The starting design was a 121-residue nanobody set against a bacterial DUF5615 domain-containing protein. Its residues are numbered sequentially along the chain, not by an antibody scheme.

Target sequence: MKFLADENVPLPSAVLLRHLGWNVRHIAEDCPSEKDSAVMKIARDEERILITFDRDYGELIFKRMLPSPAGIIYLRFEPYYPSEAGEIIAGLIETGKINFMGKFTVIRNDGHIRQRPLPV

Starting nanobody: QVQLQESGGGLVQAGGSLRLSCAASGRIDDIISMGWFRQAPGKEREFVAAIFLLGGFINYADSVKGRFTISRDNAKNTVYLQMNSLKPEDTAVYYCAARRLGIFGRRDSYWGQGTQVTVSS

Backbone model:
Amino acid sequence: MKFLADENVPLPSAVLLRHLGWNVRHIAEDCPSEKDSAVMKIARDEERILITFDRDYGELIFKRMLPSPAGIIYLRFEPYYPSEAGEIIAGLIETGKINFMGKFTVIRNDGHIRQRPLPV
Amino acid sequence: QVQLQESGGGLVQAGGSLRLSCAASGRIDDIISMGWFRQAPGKEREFVAAIFLLGGFINYADSVKGRFTISRDNAKNTVYLQMNSLKPEDTAVYYCAARRLGIFGRRDSYWGQGTQVTVSS
């Protein structure tokens, strides 16, 4: 399982996920200030699950019908500290409760998690 | 259901030390982080320190870095906050917190009853 962290994801969350053994690329390290469509193309071409705080990726997938990456995790909360997003993602994977592959996943501040299949 | 029981608060002179404890019991198998928050009178509750139980990552608020140390005892499901070089501005009620998966504004997870820490000048 491979991830791409969008520029708005704090780097400590990517570092935490890497320390736990996952392959994580972070946009700010390689391609700072890239447009959402370019970020999504990278995630698709490298078969990565995109992690982002940006709401606009849903429109790109479901309205504009751009080709899907391996998954999308849309974070709709305000973390207390930079690694907290990484902690939540790692916890969801480690418990086996959530599979992010092929899904558009929304994680909300009220604890609600909603998943929709990505278009093929 | 998770119960958190804090202990170790009290009155201490500036420059002194206190050690807070938080014992977790109940349905704790899927707790992923534990930590400490504090609230001074008339202020909002603020983050102090947290430990990620699945990987051992630790985070501190800037105001306590170098003075406070969070640790845990895996055998007792207990986290500790060692508070050194205490200042009057550290005076607050300290709350233990535990967080499950991907939830609700984590500051509203499970909370202990709070323990008062008062630092006199």
């Amino acid at each position: 399982m491979k991830f791409l962290a969008d520029e708005n994801v704090p780097l400590p969350s990517a570092v935490l996920l890497r320390h736990l053994g996952w392959n994580v690329r972070h946009i700010a390290e390689d391609c700072p200030s890239e447009k959402d469509s370019a970020v999504m193309k990278i995630a698709r071409d490298e078969e990565r699950i995109l992690i982002t705080f940006d709401r606009d990726y849903g429109e790109l997938i479901f309205k504009r019908m751009l080709p899907s990456p391996a998954g999308i995790i849309y974070l709709r909360f305000e973390p207390y500290y930079p690694s907290e997003a990484g902690e939540i993602i790692a916890g969801l994977i480690e418990t086996g409760k959530i599979n992010f592959m092929g899904k558009f996943t929304v994680i909300r501040n009220d604890g609600h998690i909603r998943q929709r299949p990505l278009p093929v | 259901q998770v119960q958190l029981q804090e202990s170790g608060g009290g009155l201490v002179q500036a420059g002194g030390s206190l050690r807070l404890s938080c014992a977790a019991s109940g349905r704790i198998d899927d707790i992923i982080s534990m930590g400490w928050f504090r609230q001074a009178p008339g202020k909002e509750r603020e983050f102090v320190a947290a430990i990620f139980l699945l990987g051992g990552f630790i985070n501190y608020a800037d105001s306590v870095k170098g003075r406070f140390t969070i640790s845990r005892d895996n055998a007792k499901n207990t986290v500790y906050l060692q508070m050194n070089s205490l200042k009057p501005e550290d005076t607050a009620v300290y709350y233990c917190a535990a967080r499950r998966l991907g939830i609700f504004g984590r500051r509203d997870s499970y909370w202990g009853q709070g323990t008062q820490v008062t630092v006199s000048s």

All the structures and binding outcomes described here came from computation, and none was measured.

The nanobody sat against a largely helical face of the target. In CDR2, Phe52 and Phe57 covered the target's Leu16 and its surroundings, while Leu54 rested on Glu94. The binder's Phe37, Phe47, Ala50 and Asn59 gathered around the target's loop residues Tyr80 and Tyr81. Ser33 in CDR1 hydrogen-bonded to the target's Glu87. From CDR3, Arg99 formed salt bridges with Glu84 and Glu87, and Leu101 lay against Gly91, Leu92 and Thr95.

Each round tested one swap in the template, meaning the best design up to that point.

## Round 1: Leu101 to Lys

Swapping Leu101 to Lys in CDR3 was predicted to diminish binding greatly. The leucine had covered the target's Gly91, Leu92 and Thr95, but the lysine variant could not be placed reliably, so its contacts are unknown. A charged amine is costly to bury on a mostly nonpolar patch, and the target's nearby Lys97 may have added repulsion. The template kept Leu101.

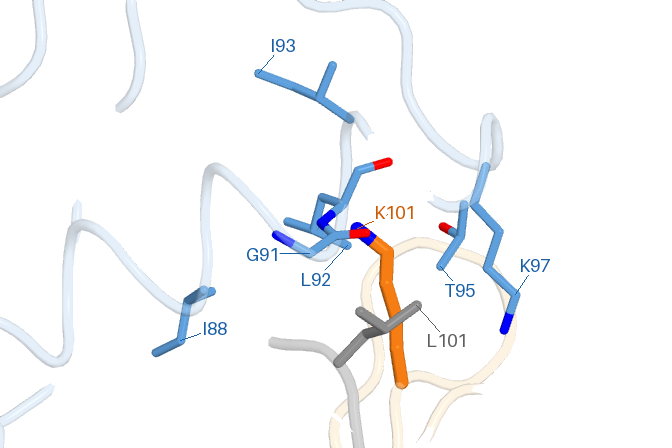
Leu101 to Lys, laid onto the earlier pose, with the old side chain in gray, the new one in orange and target residues including Gly91, Leu92, Thr95 and Lys97 in blue. Throughout, dashed lines are the polar contacts of just the one model drawn; only those that persist from model to model count as bonds in the text.

## Round 2: Phe104 to Met

Changing Phe104 to Met, also in CDR3, gave a design expected to be a weaker binder. The phenylalanine had no consistent contact with the target, and the methionine only grazed Gly111 and Ile113. Elsewhere, the binder's Asn59 lost its hold on Tyr81 and Ser83, while its Ser33 and Phe37 picked up Tyr81. These mixed changes do not clearly explain the decline, though the ring may have helped shape the loop. Phe104 stayed.

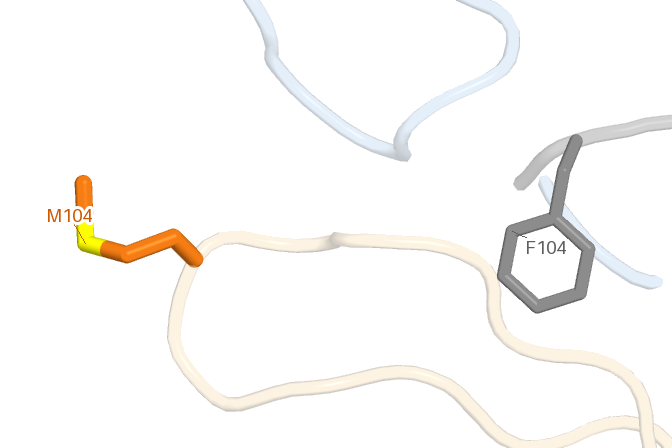
Phe104 to Met, with the old binder laid onto the new pose and no target residue near enough to be drawn.

## Round 3: Ser33 to Tyr

With Ser33 changed to Tyr in CDR1, computed binding went down sharply. The small serine had hydrogen-bonded to the target's Glu87, whereas the tyrosine variant had no trustworthy binding arrangement. Tyrosine also carries a hydroxyl, but at the end of a long, rigid ring that probably did not fit the space. The swap was dropped.

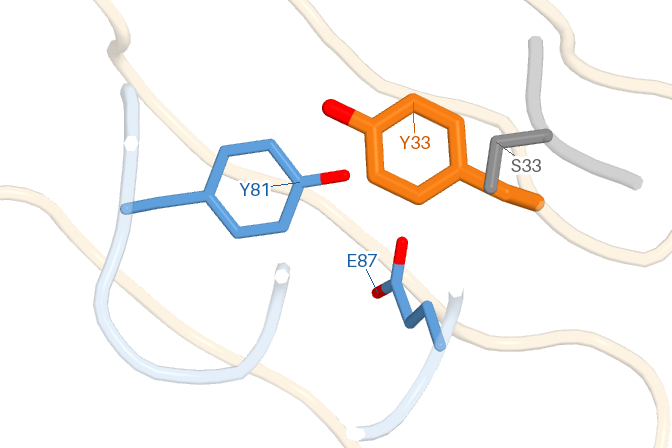
Ser33 to Tyr, shown with the target's Tyr81 and Glu87.

## Round 4: Phe57 to Leu

Replacing Phe57 with Leu in CDR2 left predicted binding about the same. The ring had touched the target's Leu16 and His19, while the leucine reached only Leu16, and the binder's Phe52 also slipped off Leu20. This suggests that nonpolar cover for Leu16 was enough here and that the His19 contact added little. With no gain, the template retained Phe57.

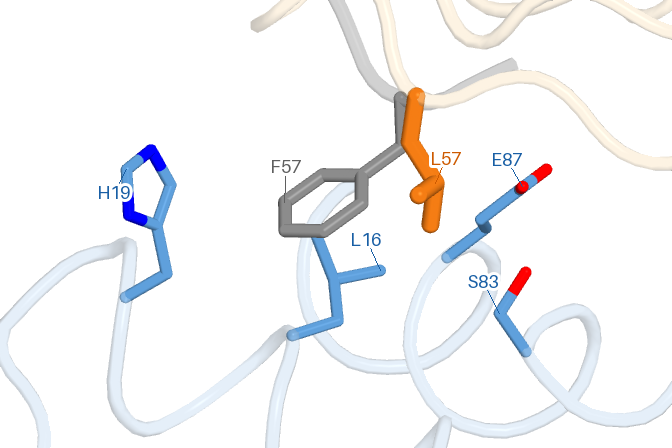
Phe57 to Leu, shown with the target's Leu16, His19, Ser83 and Glu87.

## Round 5: Leu101 to Phe

The swap of Leu101 to Phe was predicted to boost binding. The phenylalanine kept the contacts with the target's Leu92 and Thr95, gave up Gly91 and extended to Lys97. A broad ring can cover more nonpolar surface than leucine, including the hydrocarbon stem of a lysine, without introducing a charge. That would account for the contrast with round 1. Phe101 entered the template.

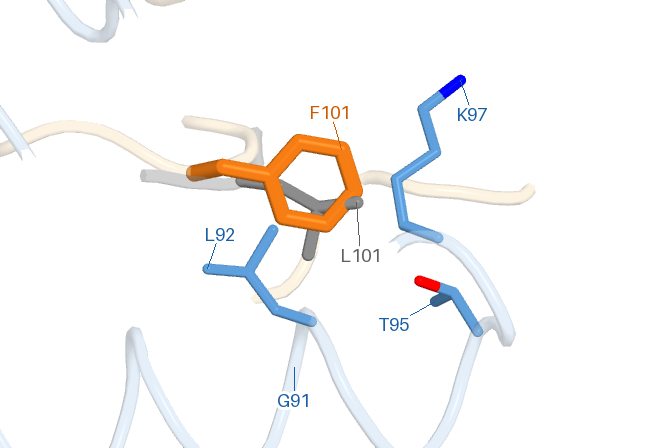
Leu101 to Phe, shown with the target's Gly91, Leu92, Thr95 and Lys97.

## Round 6: Arg107 to Leu

Changing Arg107 to Leu in CDR3 was expected to enhance affinity. The arginine had leaned on the target's His112 and hydrogen-bonded to it. The leucine instead nestled against Ile88 and Gly111, and its backbone formed a hydrogen bond with that of Gly111.

The binder shifted as well. Its Asp30 reached the target's Thr95 and formed a salt bridge with Lys97, and its Phe52 traded Leu20 for Ala90. Hydrogen bonds from the binder's Ser33 to Glu87 and from its Arg99 to Tyr81 were lost. The gain plausibly came from burying a nonpolar side chain beside Ile88, together with the new seating. Leu107 was carried forward.

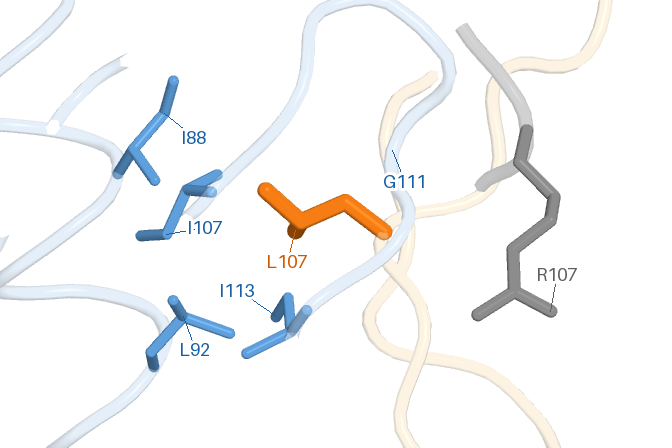
Arg107 to Leu, with the old binder laid onto the new pose, shown with target residues including Ile88, Leu92, Gly111 and Ile113.

## Round 7: Leu107 to Ala

When Leu107 was trimmed to Ala, the design ranked worse. The packing on the target's Ile88 and Gly111 disappeared along with the backbone hydrogen bond, leaving only a faint touch on Asp110. The binder moved again and recovered the hydrogen bonds lost in round 6, but these did not compensate. Removing arginine was evidently not the whole benefit, and leucine's nonpolar bulk probably held the backbone in place. The template kept Leu107.

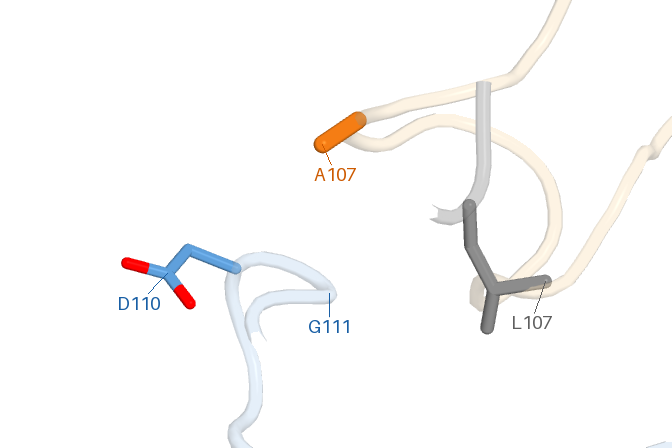
Leu107 to Ala, with the old binder laid onto the new pose, shown with the target's Asp110 and Gly111.

## Round 8: Ser33 to Ile

Computed binding went up when Ser33 was replaced by Ile. In this template the serine no longer had a stable partner, whereas the isoleucine pressed against the target's Glu87. The binder's Phe52 also regained Leu20, although its Arg99 left Ile88. Glutamate has a nonpolar stem beneath its charged tip, and a compact, branched side chain could likely fill the gap beside it without the crowding suspected for tyrosine. Ile33 joined the template.

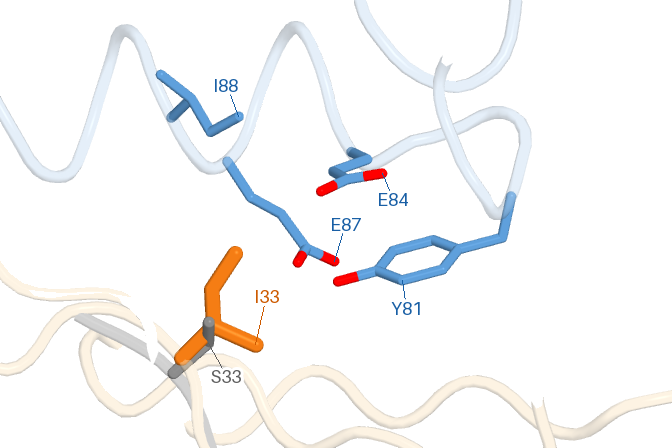
Ser33 to Ile, shown with the target's Tyr81, Glu84, Glu87 and Ile88.

## Round 9: Phe101 to Tyr

Swapping Phe101 to Tyr made no clear difference to expected affinity. By now the phenylalanine touched the target's Ile98 and Ile113 as well as Leu92, Thr95 and Lys97, and tyrosine met the same residues. The ring appeared to do the work, with the hydroxyl tolerated but finding no hydrogen bond to the target. Phe101 remained.

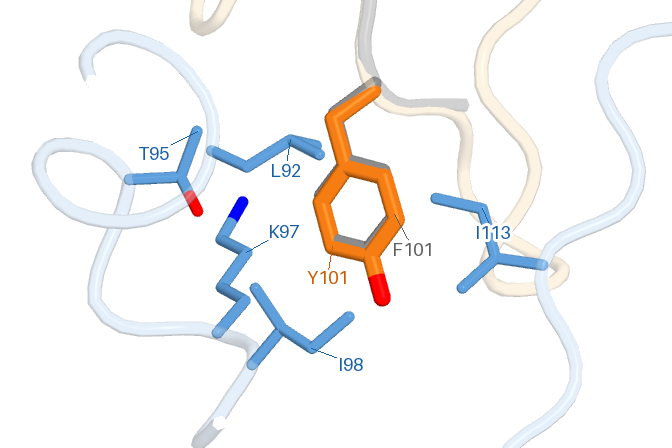
Phe101 to Tyr, shown with the target's Leu92, Thr95, Lys97, Ile98 and Ile113.

## Round 10: Asp30 to Tyr

A variant with Asp30 changed to Tyr in CDR1 ranked level with the template. Tyrosine preserved the contact with the target's Thr95 but gave up the salt bridge to Lys97. Charge pairs exposed to water often contribute little, which may have been the case here. Asp30 was left in place.

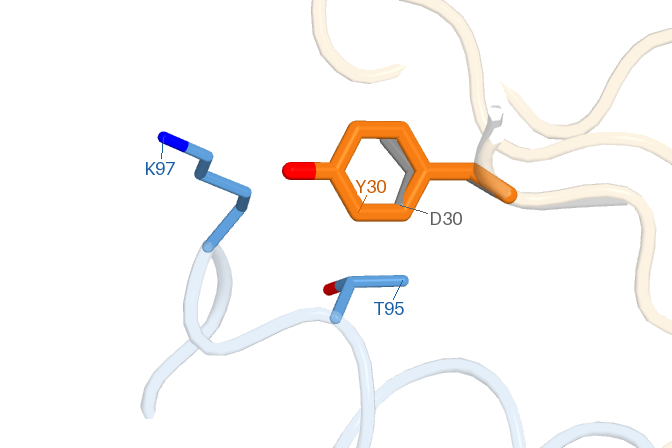
Asp30 to Tyr, shown with the target's Thr95 and Lys97.

## Round 11: Arg106 to Lys

Predicted binding held steady when Arg106 in CDR3 became Lys. The arginine had only brushed the target's Asp110, Gly111 and His112, while the lysine settled more firmly on Gly111 and His112. Both side chains are flexible and positive, and the closer contact was probably too peripheral to matter. The template kept Arg106.

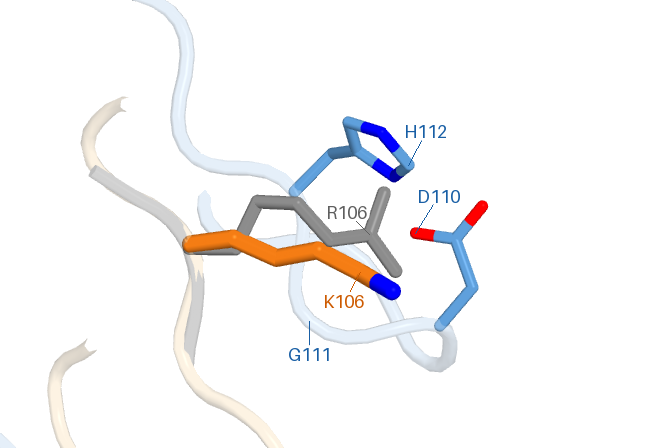
Arg106 to Lys, shown with the target's Asp110, Gly111 and His112.

## Round 12: Arg99 to Asn

The swap of Arg99 to Asn in CDR3 was expected to reduce affinity. The arginine had formed a salt bridge with the target's Glu84, and the shorter, neutral asparagine found no lasting partner. The binder shifted, gaining some contacts elsewhere, but its Asp30 left Thr95 and Lys97 and its Ile32 left Leu92. This salt bridge therefore seemed to help anchor the whole arrangement. Arg99 was retained.

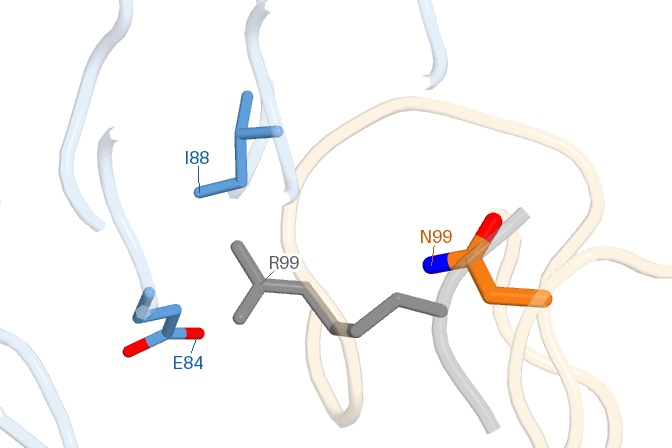
Arg99 to Asn, shown with the target's Glu84 and Ile88.

## Round 13: Ile32 to Tyr

Replacing Ile32 with Tyr in CDR1 was predicted to diminish binding. Isoleucine had fitted against the target's Gly91 and Leu92, while tyrosine touched Gly91 and Glu94. The binder's Phe52 lost Leu20 and Gly91 and its Asp30 lost Thr95, although its Phe57 and Phe101 gained contacts. Glycine lets a partner approach a helix closely, and the larger ring may have disturbed that snug fit while abandoning the nonpolar Leu92. Ile32 stayed.

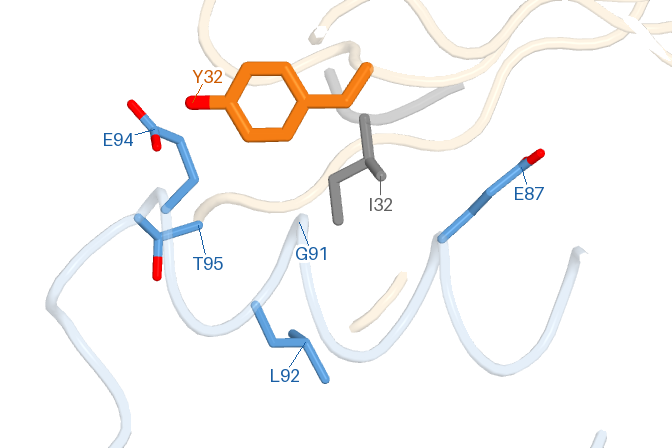
Ile32 to Tyr, shown with target residues including Gly91, Leu92 and Glu94.

## Round 14: Asp30 to Asn

With Asp30 changed to Asn, computed binding was essentially unchanged. Asparagine still touched the target's Thr95 but could not form the salt bridge to Lys97. Because it keeps aspartate's shape while removing the charge, this was a cleaner test than round 10, and it likewise suggested that the charge pair was dispensable. The template kept Asp30.

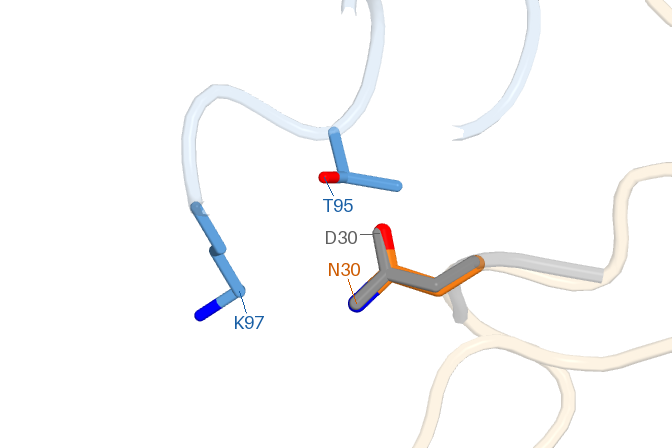
Asp30 to Asn, shown with the target's Thr95 and Lys97.

## Round 15: Phe101 to Leu

Returning Phe101 to Leu produced a design expected to be a weaker binder. Leucine still met the target's Leu92, Thr95 and Lys97 but fell short of Ile98 and Ile113. The binder's Asp30, Ile32 and Phe52 also lost packing on Thr95, Leu92 and Leu20, respectively. The ring's greater reach apparently still mattered after the other swaps, so Phe101 was kept.

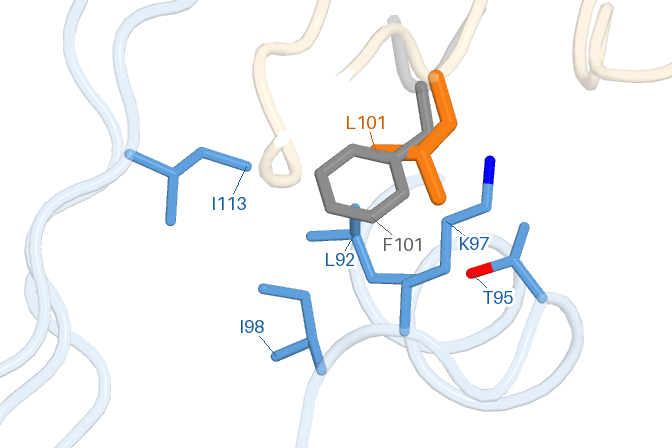
Phe101 to Leu, shown with the target's Leu92, Thr95, Lys97, Ile98 and Ile113.

## The resulting design

The best design was the template from round 8, combining Leu101 to Phe, Arg107 to Leu and Ser33 to Ile. It ranked far better than the starting nanobody, and its interface was predicted with confidence.

Final nanobody: QVQLQESGGGLVQAGGSLRLSCAASGRIDDIIIMGWFRQAPGKEREFVAAIFLLGGFINYADSVKGRFTISRDNAKNTVYLQMNSLKPEDTAVYYCAARRFGIFGRLDSYWGQGTQVTVSS

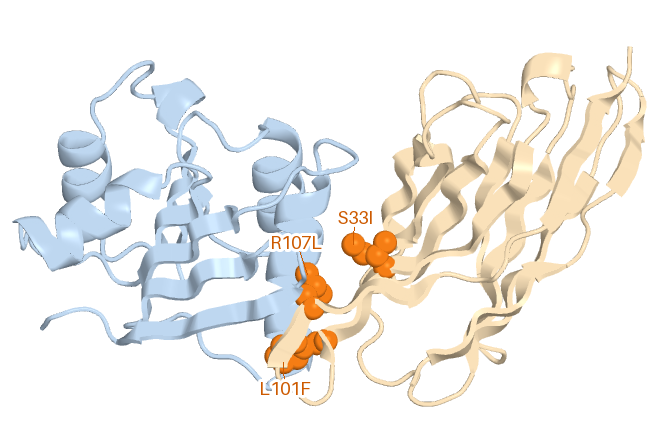
The whole final complex, with the target in pale blue, the binder in pale orange and the side chains that differ from the start as orange spheres.

## What this target wants from a binder

The predictions favored well-fitted nonpolar side chains along the target's helix from Glu87 to Thr95 and the surface beside it. Binder position 101 did best with an aromatic ring, Phe or Tyr, spanning the target's Leu92, Thr95, Lys97, Ile98 and Ile113. Position 107 favored leucine against Ile88, with a backbone hydrogen bond to Gly111. Isoleucine suited position 32, over Gly91 and Leu92, and position 33, against Glu87. Among the charges tested, the one most worth keeping was the binder's Arg99, paired with the target's Glu84.

Binder positions 30, 57 and 106 tolerated the swaps tried. The binder's Phe37, Phe47, Ala50 and Asn59 around the target's Tyr80 and Tyr81 were never varied, nor were its Phe52 and Leu54, so their importance remained untested.

The predictions argued against lysine at binder position 101, tyrosine at 32 or 33, and shortening the side chains at 99, 101 or 107. They also favored leaving Phe104 alone, even though it made no consistent contact with the target.